# Minibinder edits against a Bacillota pyridoxamine 5'-phosphate oxidase N-terminal domain-containing protein

Target sequence: MDFKDCMQFIMESQATCTLCTVEGDQPRGRGMIPLWVKDDGIYFTTAASKNLYKQLRTNSKVELCFVTSQPIKHLRVMGDVEFVEDSALREKALEERPFLKALGFDTSNNPNFILFRVVNGEAHFWTWGDNLKEADIPRIKF

Starting binder: GLSLKQLKEELHELLVSFFKKKGLTPEKAAKMDGPDEFISGMTPEEKERFFYLTREIMKYNYENQ

The two are predicted to dock like this:
Amino acid sequence: MDFKDCMQFIMESQATCTLCTVEGDQPRGRGMIPLWVKDDGIYFTTAASKNLYKQLRTNSKVELCFVTSQPIKHLRVMGDVEFVEDSALREKALEERPFLKALGFDTSNNPNFILFRVVNGEAHFWTWGDNLKEADIPRIKF
Amino acid sequence: GLSLKQLKEELHELLVSFFKKKGLTPEKAAKMDGPDEFISGMTPEEKERFFYLTREIMKYNYENQ
Repeated sequence: MDFKDCMQFIMESQATCTLCTVEGDQPRGRGMIPLWVKDDGIYFTTAASKNLYKQLRTNSKVELCFVTSQPIKHLRVMGDVEFVEDSALREKALEERPFLKALGFDTSNNPNFILFRVVNGEAHFWTWGDNLKEADIPRIKF
Repeated sequence: GLSLKQLKEELHELLVSFFKKKGLTPEKAAKMDGPDEFISGMTPEEKERFFYLTREIMKYNYENQ
């Protein structure tokens, strides 16, 4: 069980997750779709005007929860957010996801266009067989 | 299967058509907390195609990184 098993699950789980953040003492969450899954992290986009960005700016700690229902299986990824300011990666994001322009991210240097990645990850799977046995669940480092 | 270019083009066309149908503007999109809000407005057929295309693009990018 390794990083590649996690990436396969993300791709099979319909590419959506709950991205959990912290605002002071309050957990927050919203549905997100990864832009890329790479060896160096899990990439997302957002807008600087959204609460998500403000929360990430003040506390980089996150958890991603990827869930299936048939079978019931979770992948939970805890990690840190790094904002990605590399112009080449930002341009690639717009090229590969042209619908970002329809959402108002017109150029790669738009200050409202935020690219970030989750790094330093620790992940685990959960299924019903793990219920009441959570201490035994293997942890997978990224 | 479809090429990465074809997948991206189909995803773009799907989303542009959906946004036009719903009158979704950049101002409205900026107020949404995440993509789940616009996905919930899709028909079952639109959702199925959307998730297929996004999954295939992600697989391609992972395999060719």

All structures and binding effects described here were computed, and none was measured.

## Binder helices 1 and 4

Our model suggested that Tyr62Glu severely hindered recognition of the target. In binder helix 4, Tyr62 had rested against target Met7, Met11 and Val37, whereas the mutant could not be placed on the target with confidence. A charged carboxylate was probably a poor substitute for an aromatic ring on this nonpolar patch. The starting binder remained the working design.

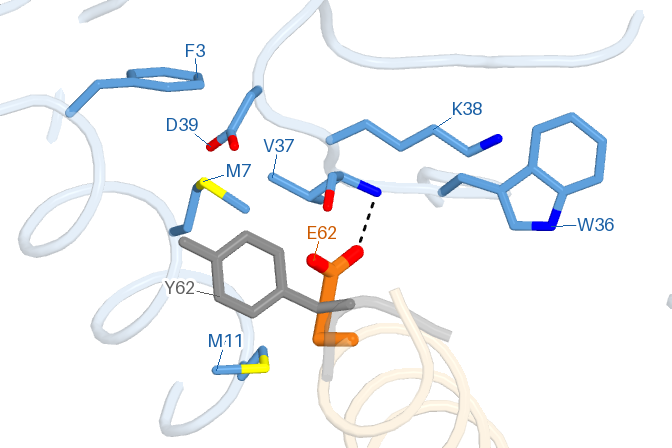
Tyr62Glu near target Met7, Met11 and Val37, with the old side chain gray, the new one orange and target residues blue. Only one of the repeated predictions is pictured each time, with dashes for its possible hydrogen bonds; the text follows the consensus of the predictions, so the two can differ.

For the Lys8Ile mutant, the predicted strength of binding grew sharply. Lys8, in helix 1, had lain against target Glu96; isoleucine kept that contact and reached Pro98. Binder Leu11 also met target Arg97, while binder His12 and Val16 met target Phe99. The branched nonpolar side chain may have seated the whole helix more closely. This mutant became the working design.

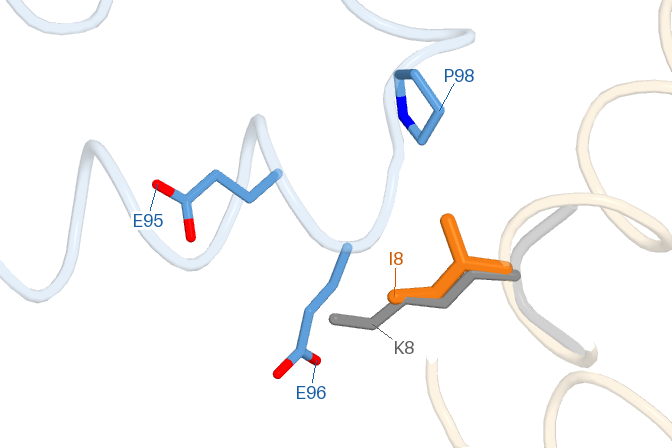
Lys8Ile beside target Glu95, Glu96 and Pro98.

With Ile57Lys/Met58Phe/Asn61Asp, all in helix 4, modelled affinity was greatly lowered relative to the working design. Lys57 traded contact with target Arg97 for a salt bridge to Glu96, and Phe58 added target Ala15 and Trp36 to the methionine's partners. Asp61, however, lost asparagine's hydrogen bonds to target Lys92 and Glu96 and put a negative charge near the latter. Binder Lys59 and Tyr62 also left target Met11. Repulsion or crowding could have been responsible, but the edits were not separated, and none was kept.

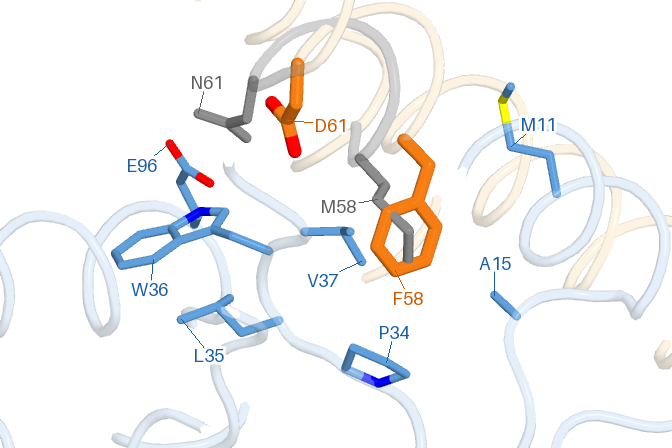
Met58Phe and Asn61Asp among target Met11, Ala15, Pro34, Trp36, Val37 and Glu96.

## Binder helix 2 and its surroundings

Grafting Phe19Tyr/Ala30Asp/Asp36Ser onto the working design left its predicted grip about the same. Tyr19 in helix 1 touched target Phe99 and Leu103 as phenylalanine had, and Ser36 in helix 3 stayed against target Gly31. In helix 2, where alanine had only grazed target Lys50, Asp30 hydrogen-bonded to Ser49 and made a backbone hydrogen bond with Lys50. The added bonds brought no evident net benefit, and the edits were set aside.

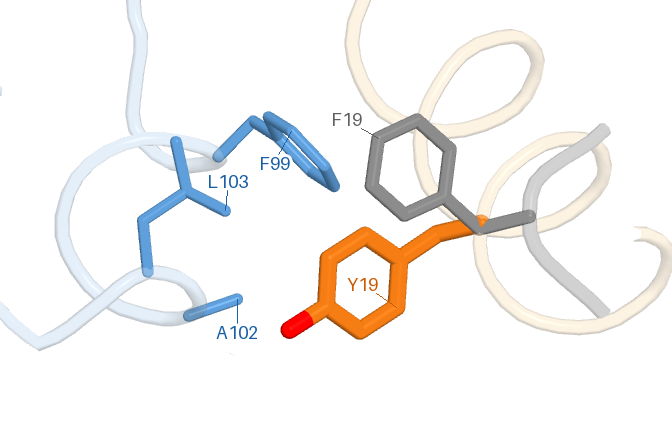
Phe19Tyr beside target Phe99, Ala102 and Leu103.

The model indicated that Ala29His enhanced recognition. This helix 2 alanine had scarcely reached target Lys50 and Leu103. Histidine hydrogen-bonded with Lys50, including through backbone, and lay against Leu103 and Phe105. Binder Asp33 gained a salt bridge to target Arg30, while the helix 1 contacts with target Phe99 shifted. A polar ring seemed well suited to a spot offering both bonding partners and nonpolar surface. The edit joined the working design.

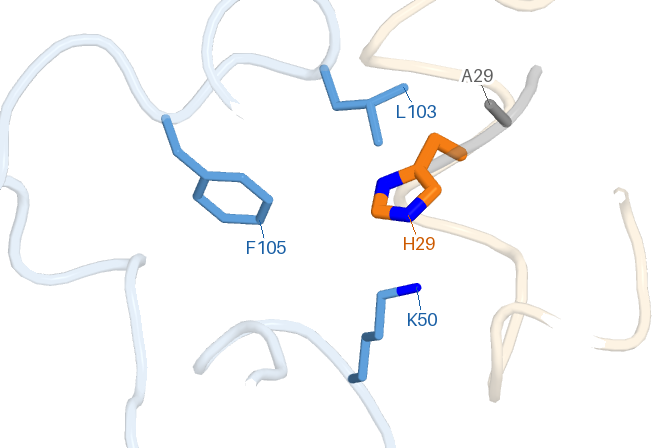
Ala29His beside target Lys50, Leu103 and Phe105.

For the Leu15Met mutant, computed binding persisted at roughly the same strength. Both side chains reached from helix 1 to target Phe99, suggesting that either nonpolar shape would serve. Leu15 was retained.

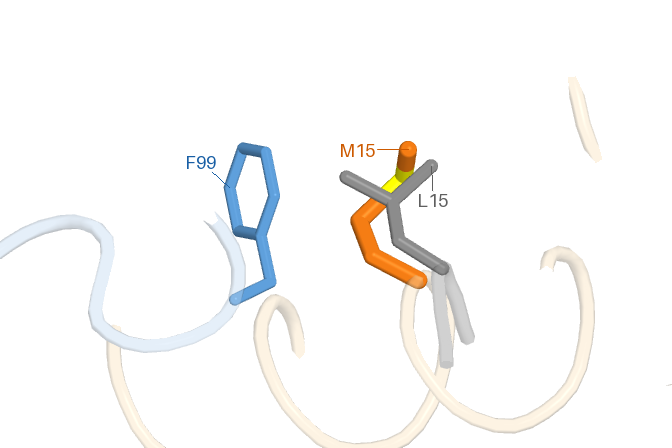
Leu15Met next to target Phe99.

His29Leu lowered predicted affinity relative to the working design. Leucine still touched target Leu103 but gave up Phe105 and the hydrogen bonds with Lys50. Since alanine had also fared worse than histidine, the position appeared to need more than nonpolar contact. His29 stayed.

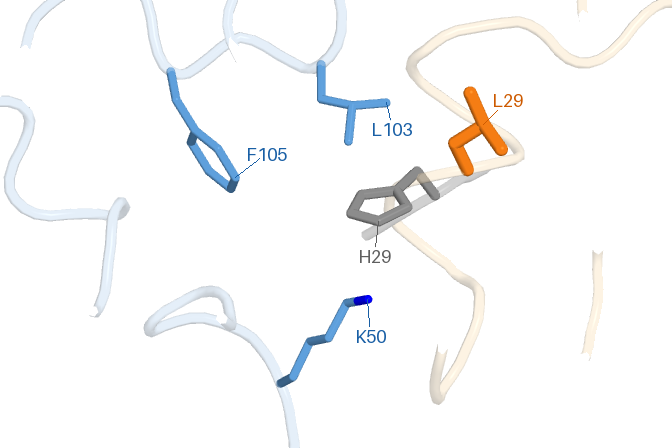
His29Leu beside target Lys50, Leu103 and Phe105.

Adding Phe19Arg/Met32Gln/Asn61Glu greatly loosened the modelled grip. Arg19 lost the ring's contacts with target Phe99 and Leu103 and merely brushed Ala102. Gln32, in the loop after helix 2, preserved the backbone hydrogen bond with target Lys50. Glu61 replaced asparagine's hydrogen bonds with salt bridges to target Lys38 and Lys92, but sat near the like-charged Glu96. Both the lost packing and the repulsion were plausible causes, though neither was isolated. All three edits were dropped.

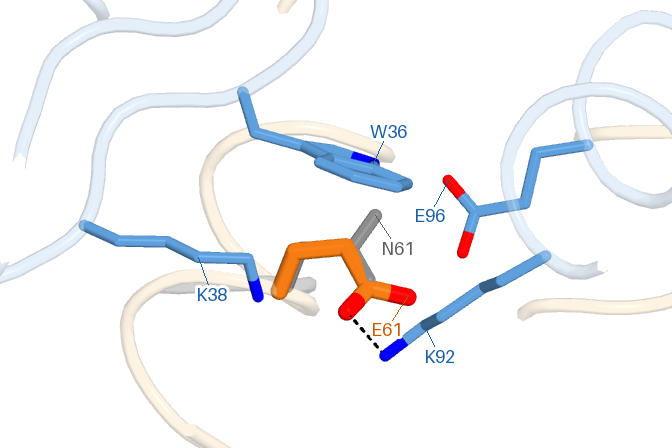
Asn61Glu among target Trp36, Lys38, Lys92 and Glu96.

According to the model, Ala30Ile strongly hindered recognition. Like alanine, isoleucine hardly touched target Ser49 and Lys50, and it only grazed Asn112. Elsewhere, binder Asp33 lost its hydrogen bond to the target Leu52 backbone, and binder Phe51 left target Ala15 and Ile33. Aspartate had been tolerated here alongside other edits, so a branched nonpolar group may have disturbed the fit, but the local contacts did not explain so large an effect. Ala30 was kept.

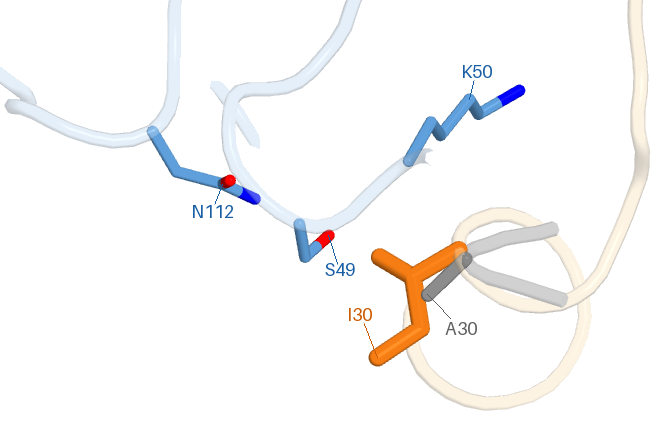
Ala30Ile near target Ser49, Lys50 and Asn112.

## Binder helix 4 and the neighbouring helices

For the Tyr62Met mutant, the expected strength of binding shrank. Methionine held on to target Met7 and Met11 but not Val37, and more distant contacts of binder His29 and Phe51 also lapsed. Together with the more damaging glutamate edit, this suggested that the patch preferred a broad ring to a slim chain and tolerated negative charge least. Tyr62 remained.

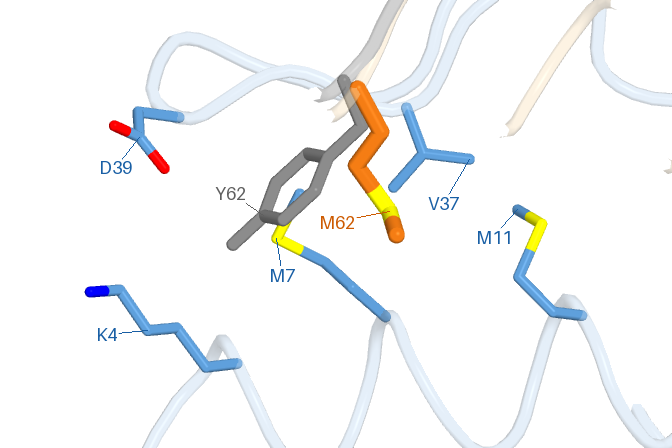
Tyr62Met near target Met7, Met11 and Val37.

With His12Asn/Phe38Tyr/Thr54Asp, predicted affinity was raised above that of the working design. Asn12 in helix 1 preserved histidine's contact with target Pro98 and its hydrogen bond to the Phe99 backbone. Tyr38 in helix 3 reached target Leu103, where phenylalanine had had no lasting partner. In helix 4, Thr54 had only skimmed target Ile33, whereas Asp54 formed a salt bridge with Arg97. Added packing and charge pairing may both have helped, but no single edit could be credited. All three were carried forward.

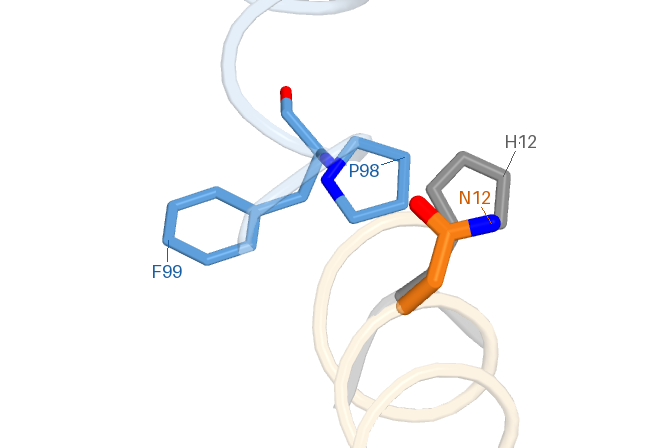
His12Asn beside target Pro98 and Phe99.

## The binder's ends and helix 3

Introducing Leu4Phe left the computed grip essentially unchanged. Near the start of helix 1, leucine had made no consistent contact. The ring reached target Glu96, but binder Ile57 lost that same partner and binder Phe19 left target Ala102, perhaps cancelling any gain. The edit was not adopted.

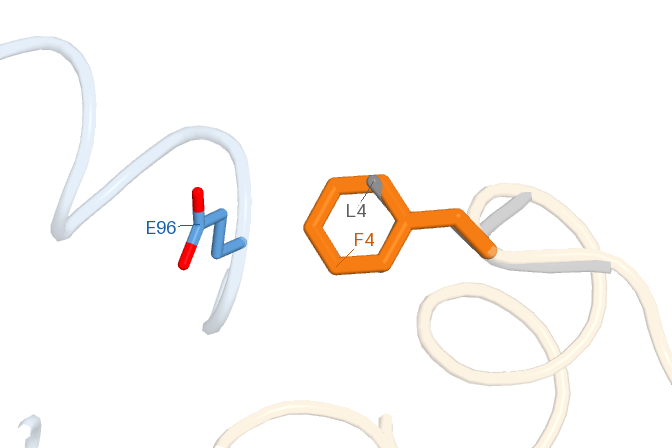
Leu4Phe next to target Glu96.

Our model suggested that Gln65Arg had little effect on recognition. The binder's terminal glutamine had lain against target Lys38 and Asp39, hydrogen-bonding to the latter's side chain and backbone. Arginine formed a salt bridge with Asp39 instead, apparently an even exchange. Gln65 stayed.

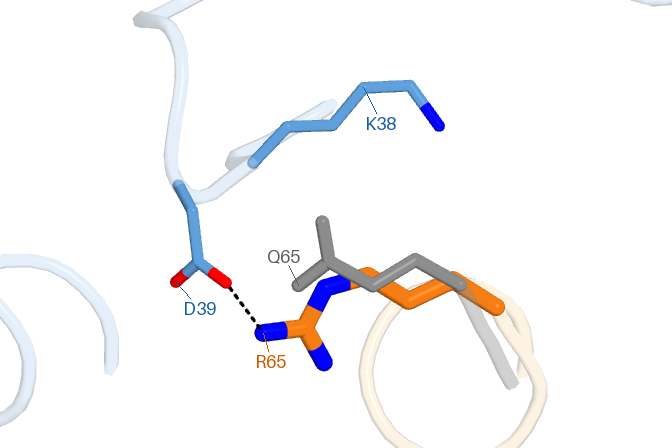
Gln65Arg beside target Lys38 and Asp39.

For the Ile39Phe mutant, predicted binding weakened. Either side chain touched target Ile33 from helix 3, but the mutant lost the backbone-to-backbone hydrogen bond between binder Asp36 and target Gly31, along with binder Phe19's contact with target Ala102. The larger ring may have nudged the helix out of place. Ile39 was retained.

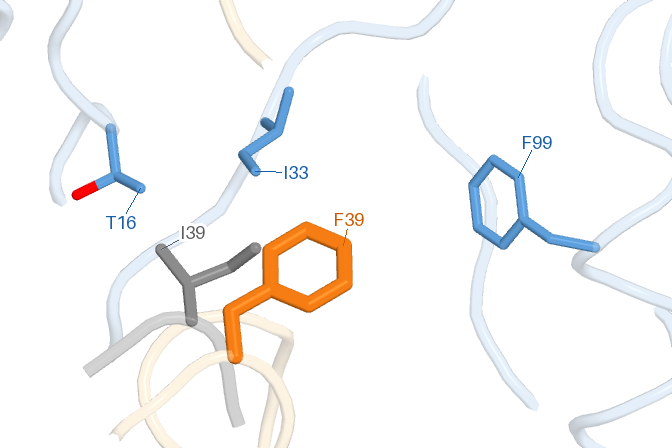
Ile39Phe near target Thr16, Ile33 and Phe99.

## Helix 1, its adjoining loop and the interface rim

Ile8Leu/Leu11Val/Leu24Ala lowered modelled affinity substantially. Leu8 kept target Glu96 but missed Pro98, Val11 no longer reached target Phe99, and Ala24, in the loop after helix 1, lost target Leu103. Binder Asp33's salt bridge to target Arg30 also disappeared. Thinner coverage of the nonpolar surface probably mattered, although each edit's share was unknown. The mutant was discarded.

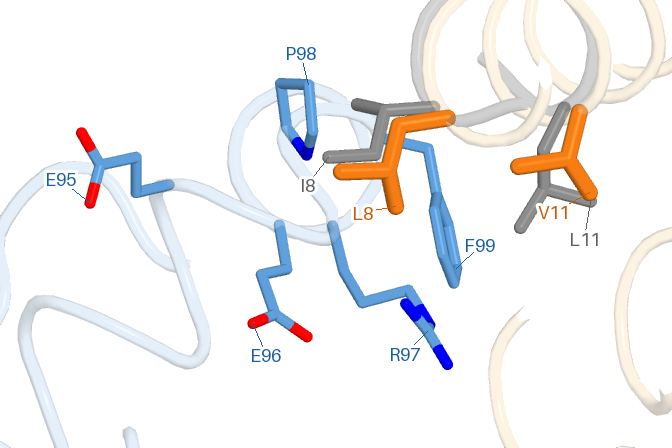
Ile8Leu and Leu11Val along target Glu95 to Phe99.

Grafting Glu48Asp onto the working design left its predicted grip much as before. Both acids made only glancing contact with target Gln14 from helix 4, so shortening the side chain probably cost little. Glu48 was kept.

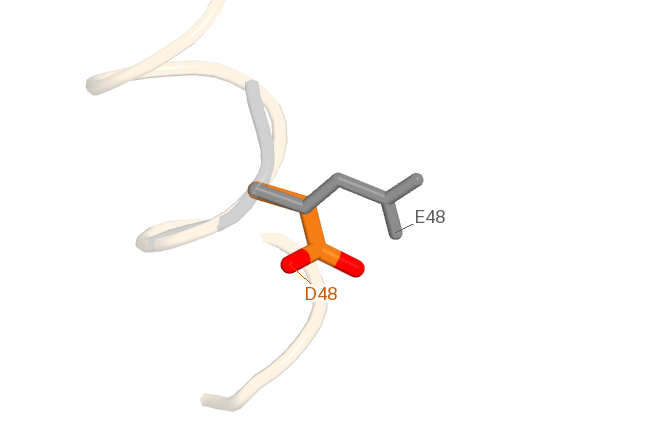
Glu48Asp, with no target residue close enough to be drawn.

## The whole interface

The best design carried Lys8Ile/His12Asn/Ala29His/Phe38Tyr/Thr54Asp. It had a confidently modelled interface and was predicted to bind far better than the starting binder.

Final binder: GLSLKQLIEELNELLVSFFKKKGLTPEKHAKMDGPDEYISGMTPEEKERFFYLDREIMKYNYENQ

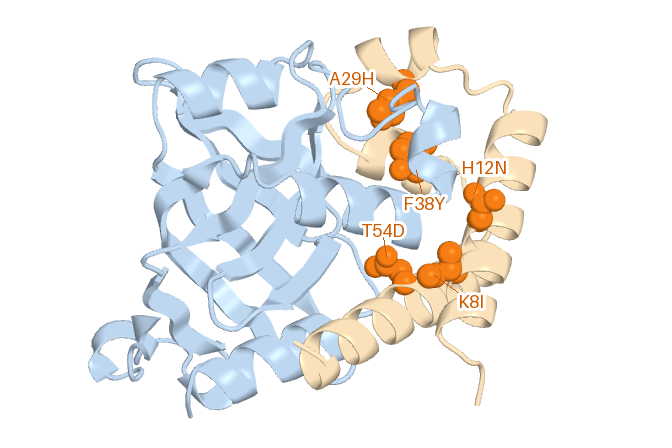
The final complex, with the target pale blue, the binder pale orange and side chains that differ from the start as orange spheres.

The predictions favored broad nonpolar coverage of target Pro98, Phe99 and Leu103, supplied by binder Ile8, Leu11, Leu15, Val16, Phe19, Leu24 and Tyr38. On the target's Met7, Met11 and Val37 patch, they favored an aromatic ring at binder position 62, with Met58 alongside. Position 29 did best with histidine, which could both hydrogen-bond and pack, and position 39 with isoleucine rather than a larger ring.

Polar contacts completed the modelled interface: binder Asp33 with target Arg30, binder Asp54 with target Arg97, binder Asn61 with target Glu96, and binder Asp36 with the target Gly31 backbone. Their individual worth was not established. Binder positions 4, 15, 48 and 65 tolerated the alternatives tried.

The predictions argued against glutamate or methionine at binder position 62, leucine at 29, isoleucine at 30 and phenylalanine at 39. Less certainly, because the evidence came from combined edits, they disfavored an acid at 61 beside target Glu96, arginine at 19, and smaller side chains at 11 and 24.